The target was nuclear transport factor 2 from Candida/Metschnikowiaceae.

Target sequence: MSVDFNTVATEFCNFYYQQFDNDRSQLGNLYREQSMLTFETSQLQGSKDIVEKLAGLPFAKVAHRISTLDAQPASPQGDILVMVTGELLIDEEQNAQRYSQVFHLIPDGSSYYVFNDIFRLNYS

Starting binder sequence: SPEQDEADYQFYLRMMQRYIKGYEREGNRELVELARRFLRRLQAEKDPKERKRIAKEFLKAVREARAAQ

All structures and changes in binding described here were computed, and none was measured in the laboratory.

For the binder mutations M15D+R66F, the predicted binding outlook was much poorer than for the starting design, the initial template. M15 in helix 1 had grazed target F59 and I90, while R66 in helix 3 had formed a salt bridge with target E93. The variant had no reliable pose. Placing a charge beside hydrophobic residues and removing an ion pair were both plausible causes.

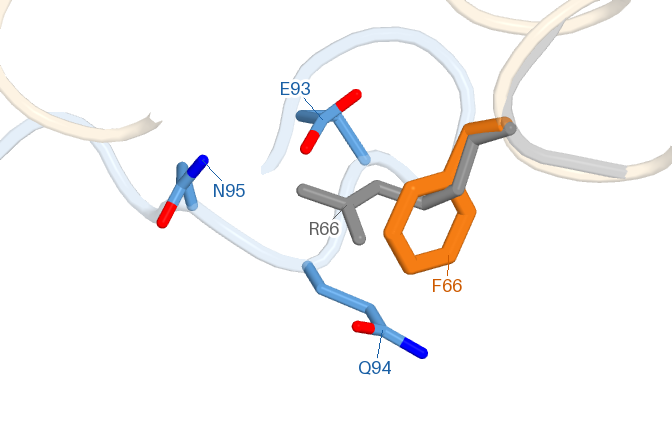
R66F overlaid on the template's pose near target E93, Q94 and N95, with the old side chain gray, the new one orange and target residues blue. Throughout, dashed lines are the polar contacts of just the one model drawn; the text counts only contacts that most of the models share.

With Q4Y+R66E, the binder was predicted to hold the target far less firmly. Q4, early in helix 1, had hydrogen-bonded to target S42 and the backbone of Q43 and rested against L44. The variant could not be placed confidently. Tyrosine may have been too bulky there, or glutamate at 66 may have repelled target E93.

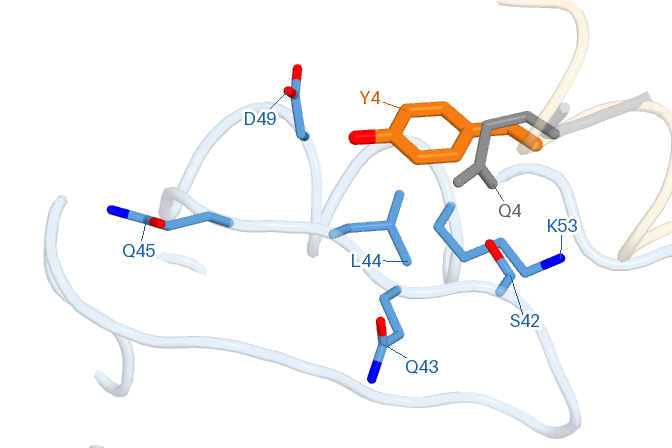
Q4Y beside target S42, Q43, L44 and K53.

Of the template and the Q4D+A7L+Y19D variant, the template was by far the better predicted binder. In helix 1, Q4 and A7 had met the target strand around S42, and Y19 had lain against target E93 and Q97. No dependable pose emerged, leaving crowding by leucine and repulsion between D19 and target E93 as possibilities that could not be separated.

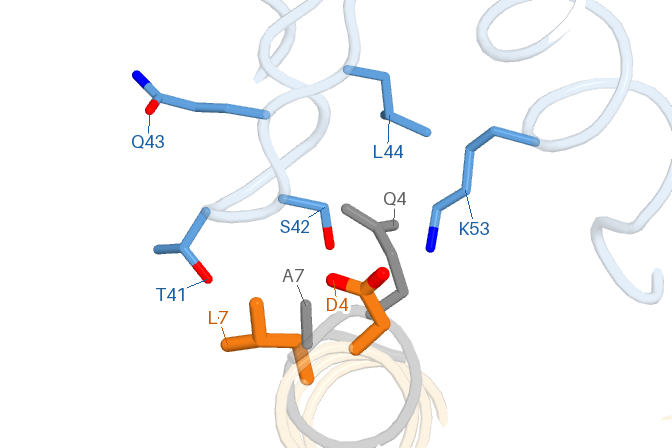
Q4D and A7L near target S42, Q43 and L44.

Modelling of G22D+K52Y+R63A indicated improved binding, and this variant became the template. D22 in helix 1 packed against target N95, which glycine had only brushed. In helix 3, Y52 kept a hydrogen bond to the backbone of target G56 and reached P58, while A63 gave up a marginal contact with target D91. Added packing may have outweighed the loss of two hydrogen bonds from binder R18, although no single mutation could be credited.

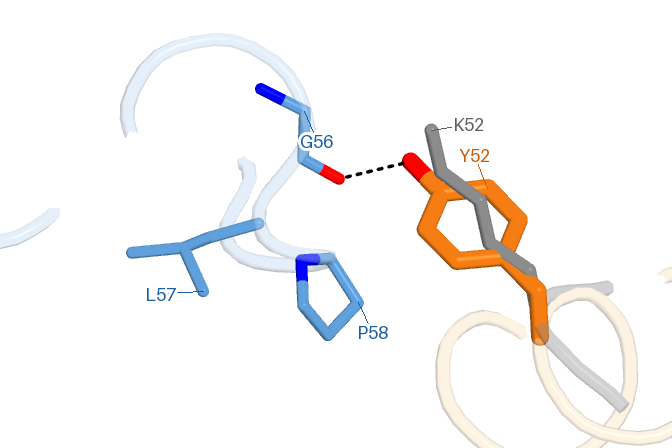
K52Y beside target G56, L57 and P58.

Y12D was a large predicted regression from the template. Y12 in helix 1 had packed against target P58, and the variant had no trustworthy pose. Aromatic rings stack well on proline, so a short, charged aspartate probably removed an important nonpolar contact.

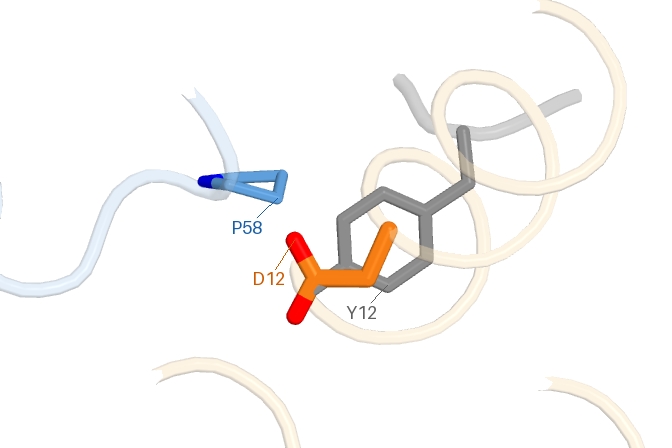
Y12D next to target P58.

For Y19R, the direction of predicted binding was downward. Arginine retained packing with target E93 and added a salt bridge to it, but lost the tyrosine's contact with target Q97. Binder L59 also parted from target I90. The new ion pair apparently did not compensate for the packing afforded by the ring.

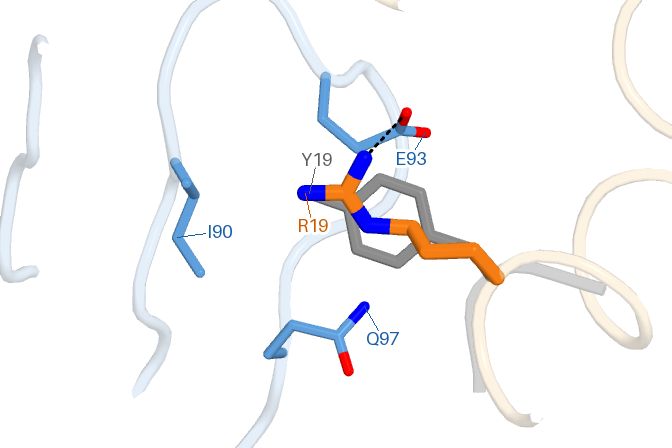
Y19R among target I90, E93 and Q97.

The computed outlook for E26N was about neutral, and the template was retained. Asparagine at this helix 1 position hydrogen-bonded to target N95 just as glutamate had, suggesting that the contact needed a polar group but not a charge.

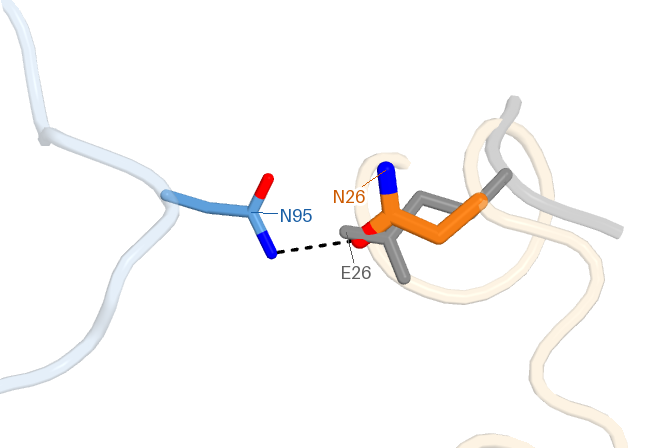
E26N next to target N95.

With Q17S, the binder was expected to hold the target more firmly, and the mutation was carried forward. Neither residue at this helix 1 position made a steady target contact, so the benefit was presumably indirect. Elsewhere, the backbone of binder M15 gained a hydrogen bond to target Q97, Y19 reached target N95, and A63 met target E92.

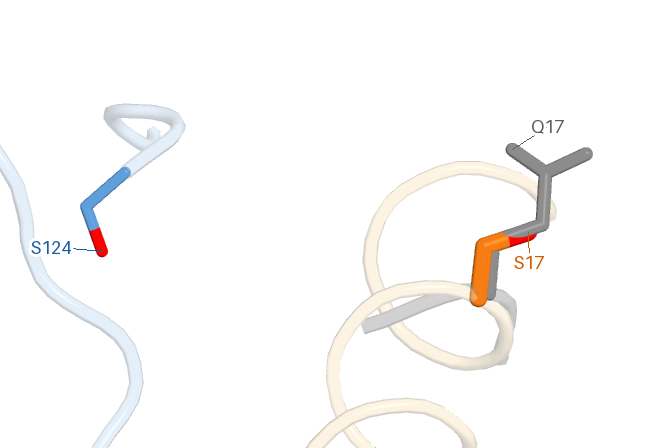
Q17S with target S124.

Between Y19R+K21R and the template, the prediction favored the template. R19 again formed a salt bridge with target E93, this time forfeiting contacts with both N95 and Q97. R21 in helix 1 only skimmed target Y123, where lysine had made no steady contact. The result agreed with Y19R alone and supported a preference for the ring at 19.

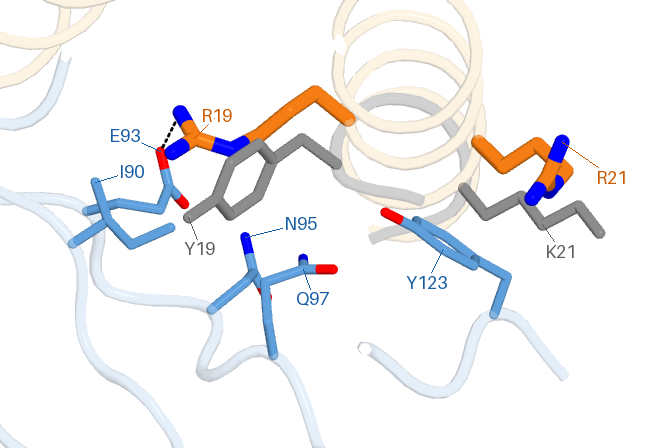
Y19R and K21R near target E93, N95, Q97 and Y123.

The model returned improved binding for M15Y+R18Q, which became the template. Both positions lay in helix 1. Y15 packed against target F59, whereas M15 had made a backbone hydrogen bond to target Q97. Q18 exchanged the arginine's packing on Q97 for contact with target Y123 and hydrogen bonds to the side chain and backbone of S124. Binder K21 and D22 also gained hydrogen bonds, to target S124 and Q97 respectively. Either the aromatic pairing or the wider polar network could have accounted for the gain.

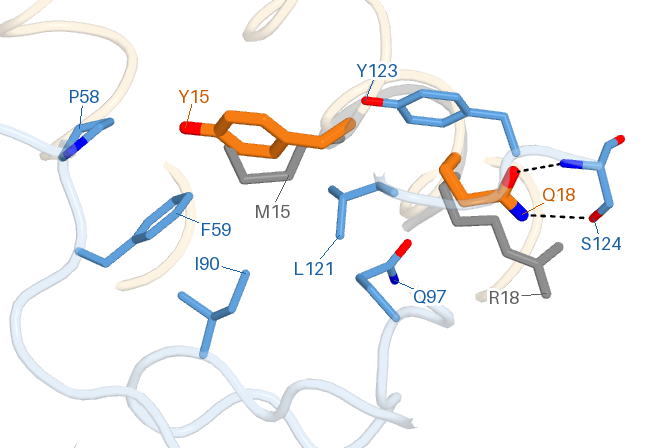
M15Y and R18Q near target F59, Q97, Y123 and S124.

R14W+Y23D+R66E represented a steep computed decline. In helix 1, R14 had formed a salt bridge with target E40 and a hydrogen bond with Y123, while Y23 had packed against and hydrogen-bonded to target E93. R66 had engaged target E93 and Q94. No confident placement was obtained, perhaps because two salt bridges were removed and two acidic groups were set beside E93.

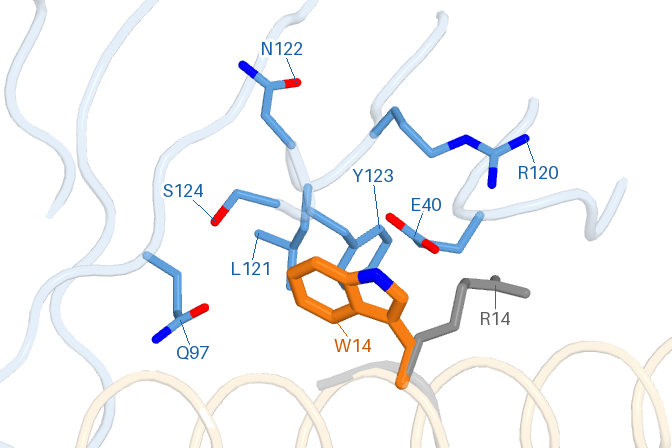
R14W overlaid on the template's pose near target E40, R120 and Y123.

Y15F+D22L+Y23F moved predicted binding sharply downward. F15 only brushed target F59 and its neighbors, L22 lost the hydrogen bond to target Q97 and most contact with N95, and F23 no longer engaged target E93. Each mutation removed polar oxygen atoms, suggesting that hydrophobicity alone served this largely polar surface poorly, though the individual costs were unresolved.

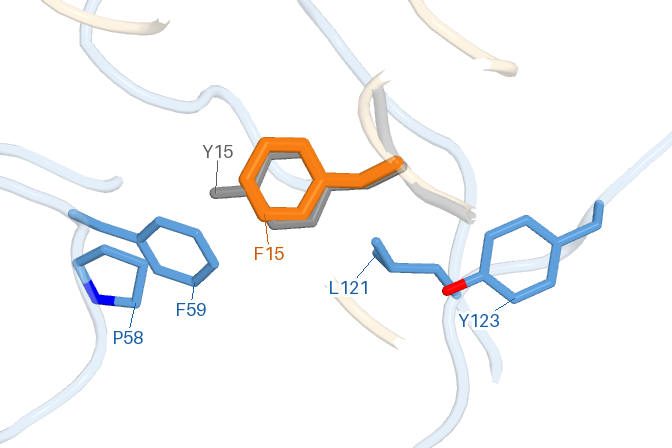
Y15F among target P58, F59, L121 and Y123.

The predicted outlook for K56R+R66E was unfavorable. R56 in helix 3 packed against target P58 as lysine had. E66 lost the salt bridge to target E93, although it hydrogen-bonded to N95 and the backbone of Q94. Binder Y15, Y19 and D22 also lost packing contacts. The charge reversal was the likelier cause, given the acidic target loop containing D91, E92 and E93.

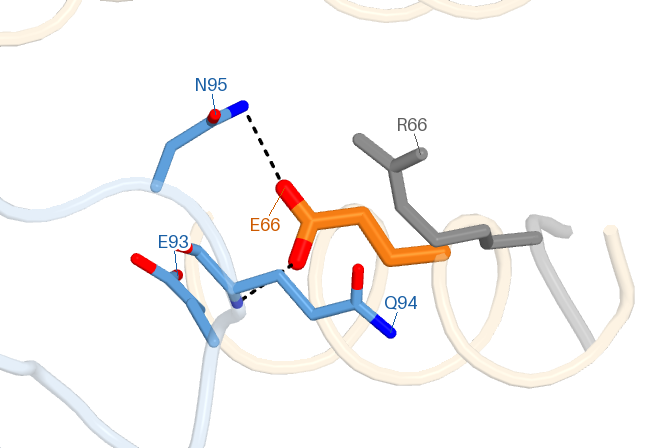
R66E beside target E93, Q94 and N95.

With F11H, the modelled hold on the target was far weaker. F11 in helix 1 had nestled among target F39, E40, F59 and L121, and the variant yielded no credible pose. The smaller, more polar histidine was probably a poor match for this mostly hydrophobic pocket.

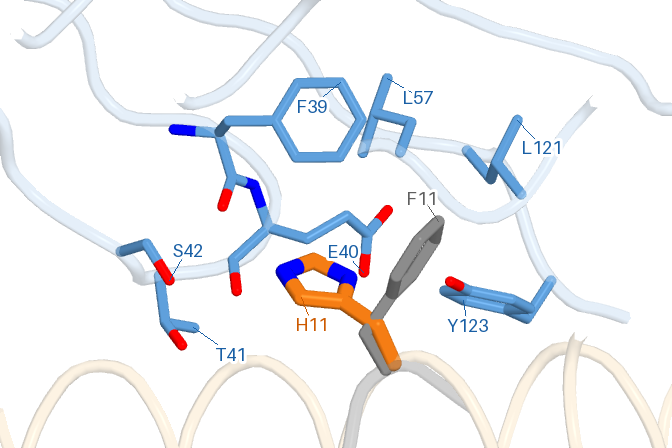
F11H overlaid on the template's pose near target F39, E40 and L121.

Of L59G and the template, the better predicted binder was the template. L59 in helix 3 had packed against target I90 and E93, whereas glycine merely grazed D91. The salt bridge from binder R66 to target E93 also disappeared. Removing the side chain likely left a gap, and glycine may also have loosened the helix.

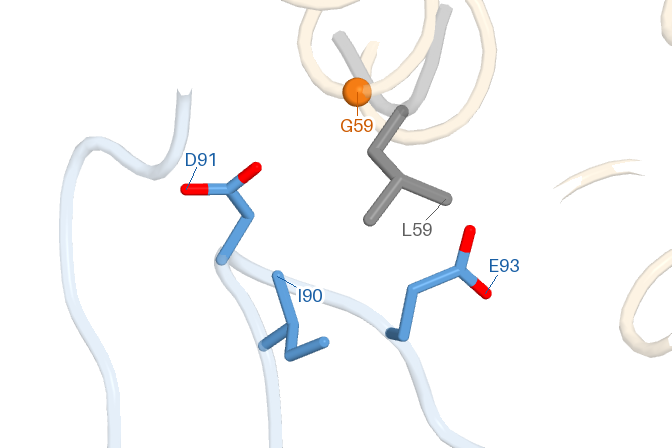
L59G near target I90, D91 and E93.

Calculations for D22I indicated impaired binding. Isoleucine still packed against target N95 but could not reproduce the hydrogen bond to Q97, and binder Y19 lost contact with N95. This single mutation suggested that position 22 benefited from a hydrogen-bond acceptor suitably placed for the target's amide.

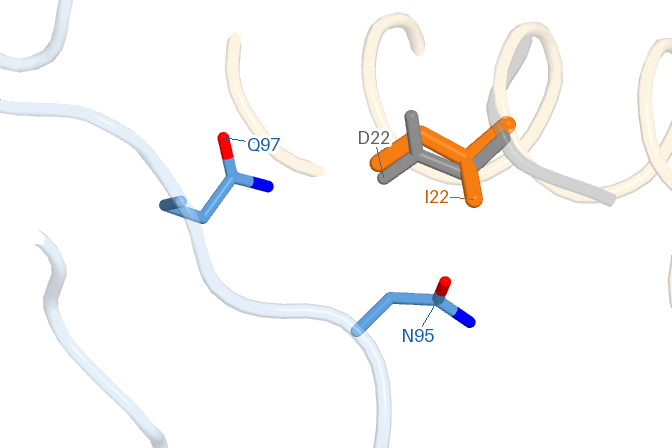
D22I beside target N95 and Q97.

F11L+Q18R+D22N was predicted to fall far below the template. L11 kept contact with target F39 and E40 but no longer reached F59 or L121. R18 traded target Y123 and S124 for Q97, L121 and N122. N22, although polar, also lacked the aspartate's hydrogen bond to target Q97. An underfilled pocket was consistent with the F11H result, but all three mutations may have contributed.

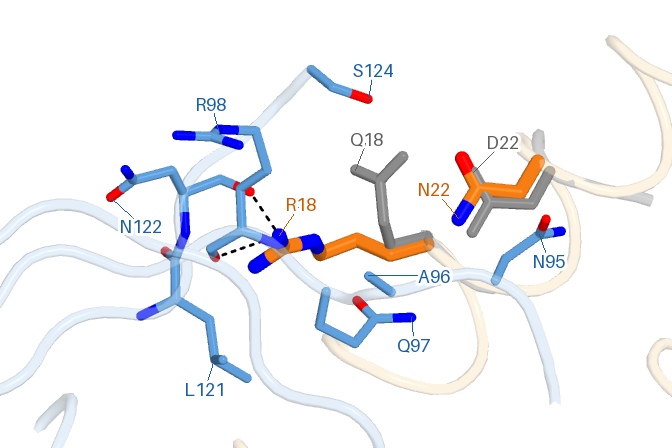
Q18R and D22N near target N95, Q97, L121, N122 and S124.

For K56R alone, predicted binding showed no clear movement in either direction, and the template stood. Arginine touched target P58 more lightly than lysine had, at no evident cost. This tolerance pointed to R66E as the main liability in the earlier K56R+R66E variant.

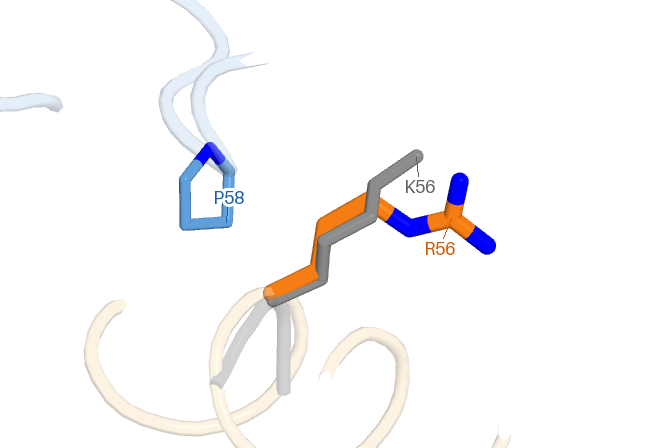
K56R next to target P58.

The computed outlook for Y23L+Y52F was strongly negative. L23 made no steady target contact, abandoning both the packing and the hydrogen bond to target E93. F52 stayed against target P58 but lost G56, whose backbone had been hydrogen-bonded to the tyrosine. The two hydroxyl groups may have helped to position the binder, although their contributions were not separated from the lost packing.

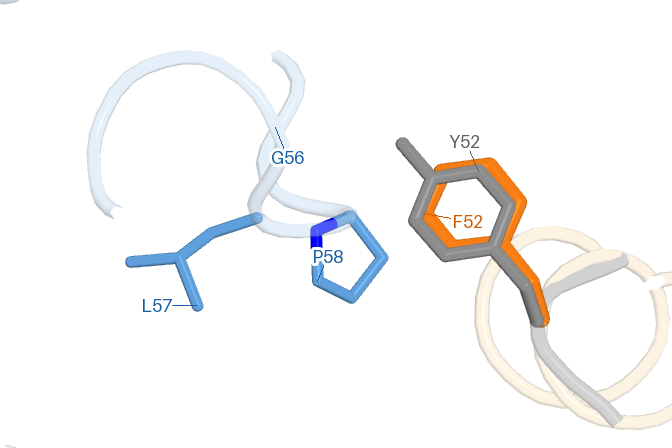
Y52F beside target G56, L57 and P58.

The best design overall combined M15Y+Q17S+R18Q+G22D+K52Y+R63A. It had a confidently modelled interface and was predicted to bind far better than the starting design.

Final binder sequence: SPEQDEADYQFYLRYMSQYIKDYEREGNRELVELARRFLRRLQAEKDPKERYRIAKEFLKAVAEARAAQ

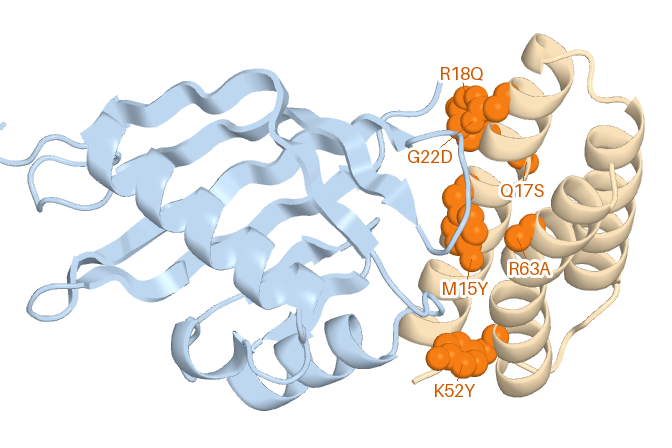
The final complex, with the target pale blue, the binder pale orange and side chains that differ from the start shown as orange spheres.

Taken together, the predictions favored a binder that covered the target's hydrophobic patch with large side chains: phenylalanine at 11 among target F39, F59 and L121, tyrosine at 12 against P58, and leucine at 59 against I90. Tyrosines at binder positions 15 and 52 extended this coverage, although both arrived with other mutations. Along the target's polar loop, the predictions preferred tyrosine at 19, aspartate at 22 facing Q97 and, less directly, tyrosine at 23 and arginine at 66 facing E93. Binder D8 and R14 paired with target K53 and E40, and Q18 reached S124, but none was tested alone. Serine was favored over glutamine at 17 without touching the target, while binder positions 26 and 56 tolerated conservative changes.

The predictions argued against smaller or more polar residues on the hydrophobic patch, acidic residues in place of those contacting target E93, and nonpolar replacements for hydrogen-bonding side chains. They also disfavored giving up the ring at binder position 19, even in exchange for a salt bridge.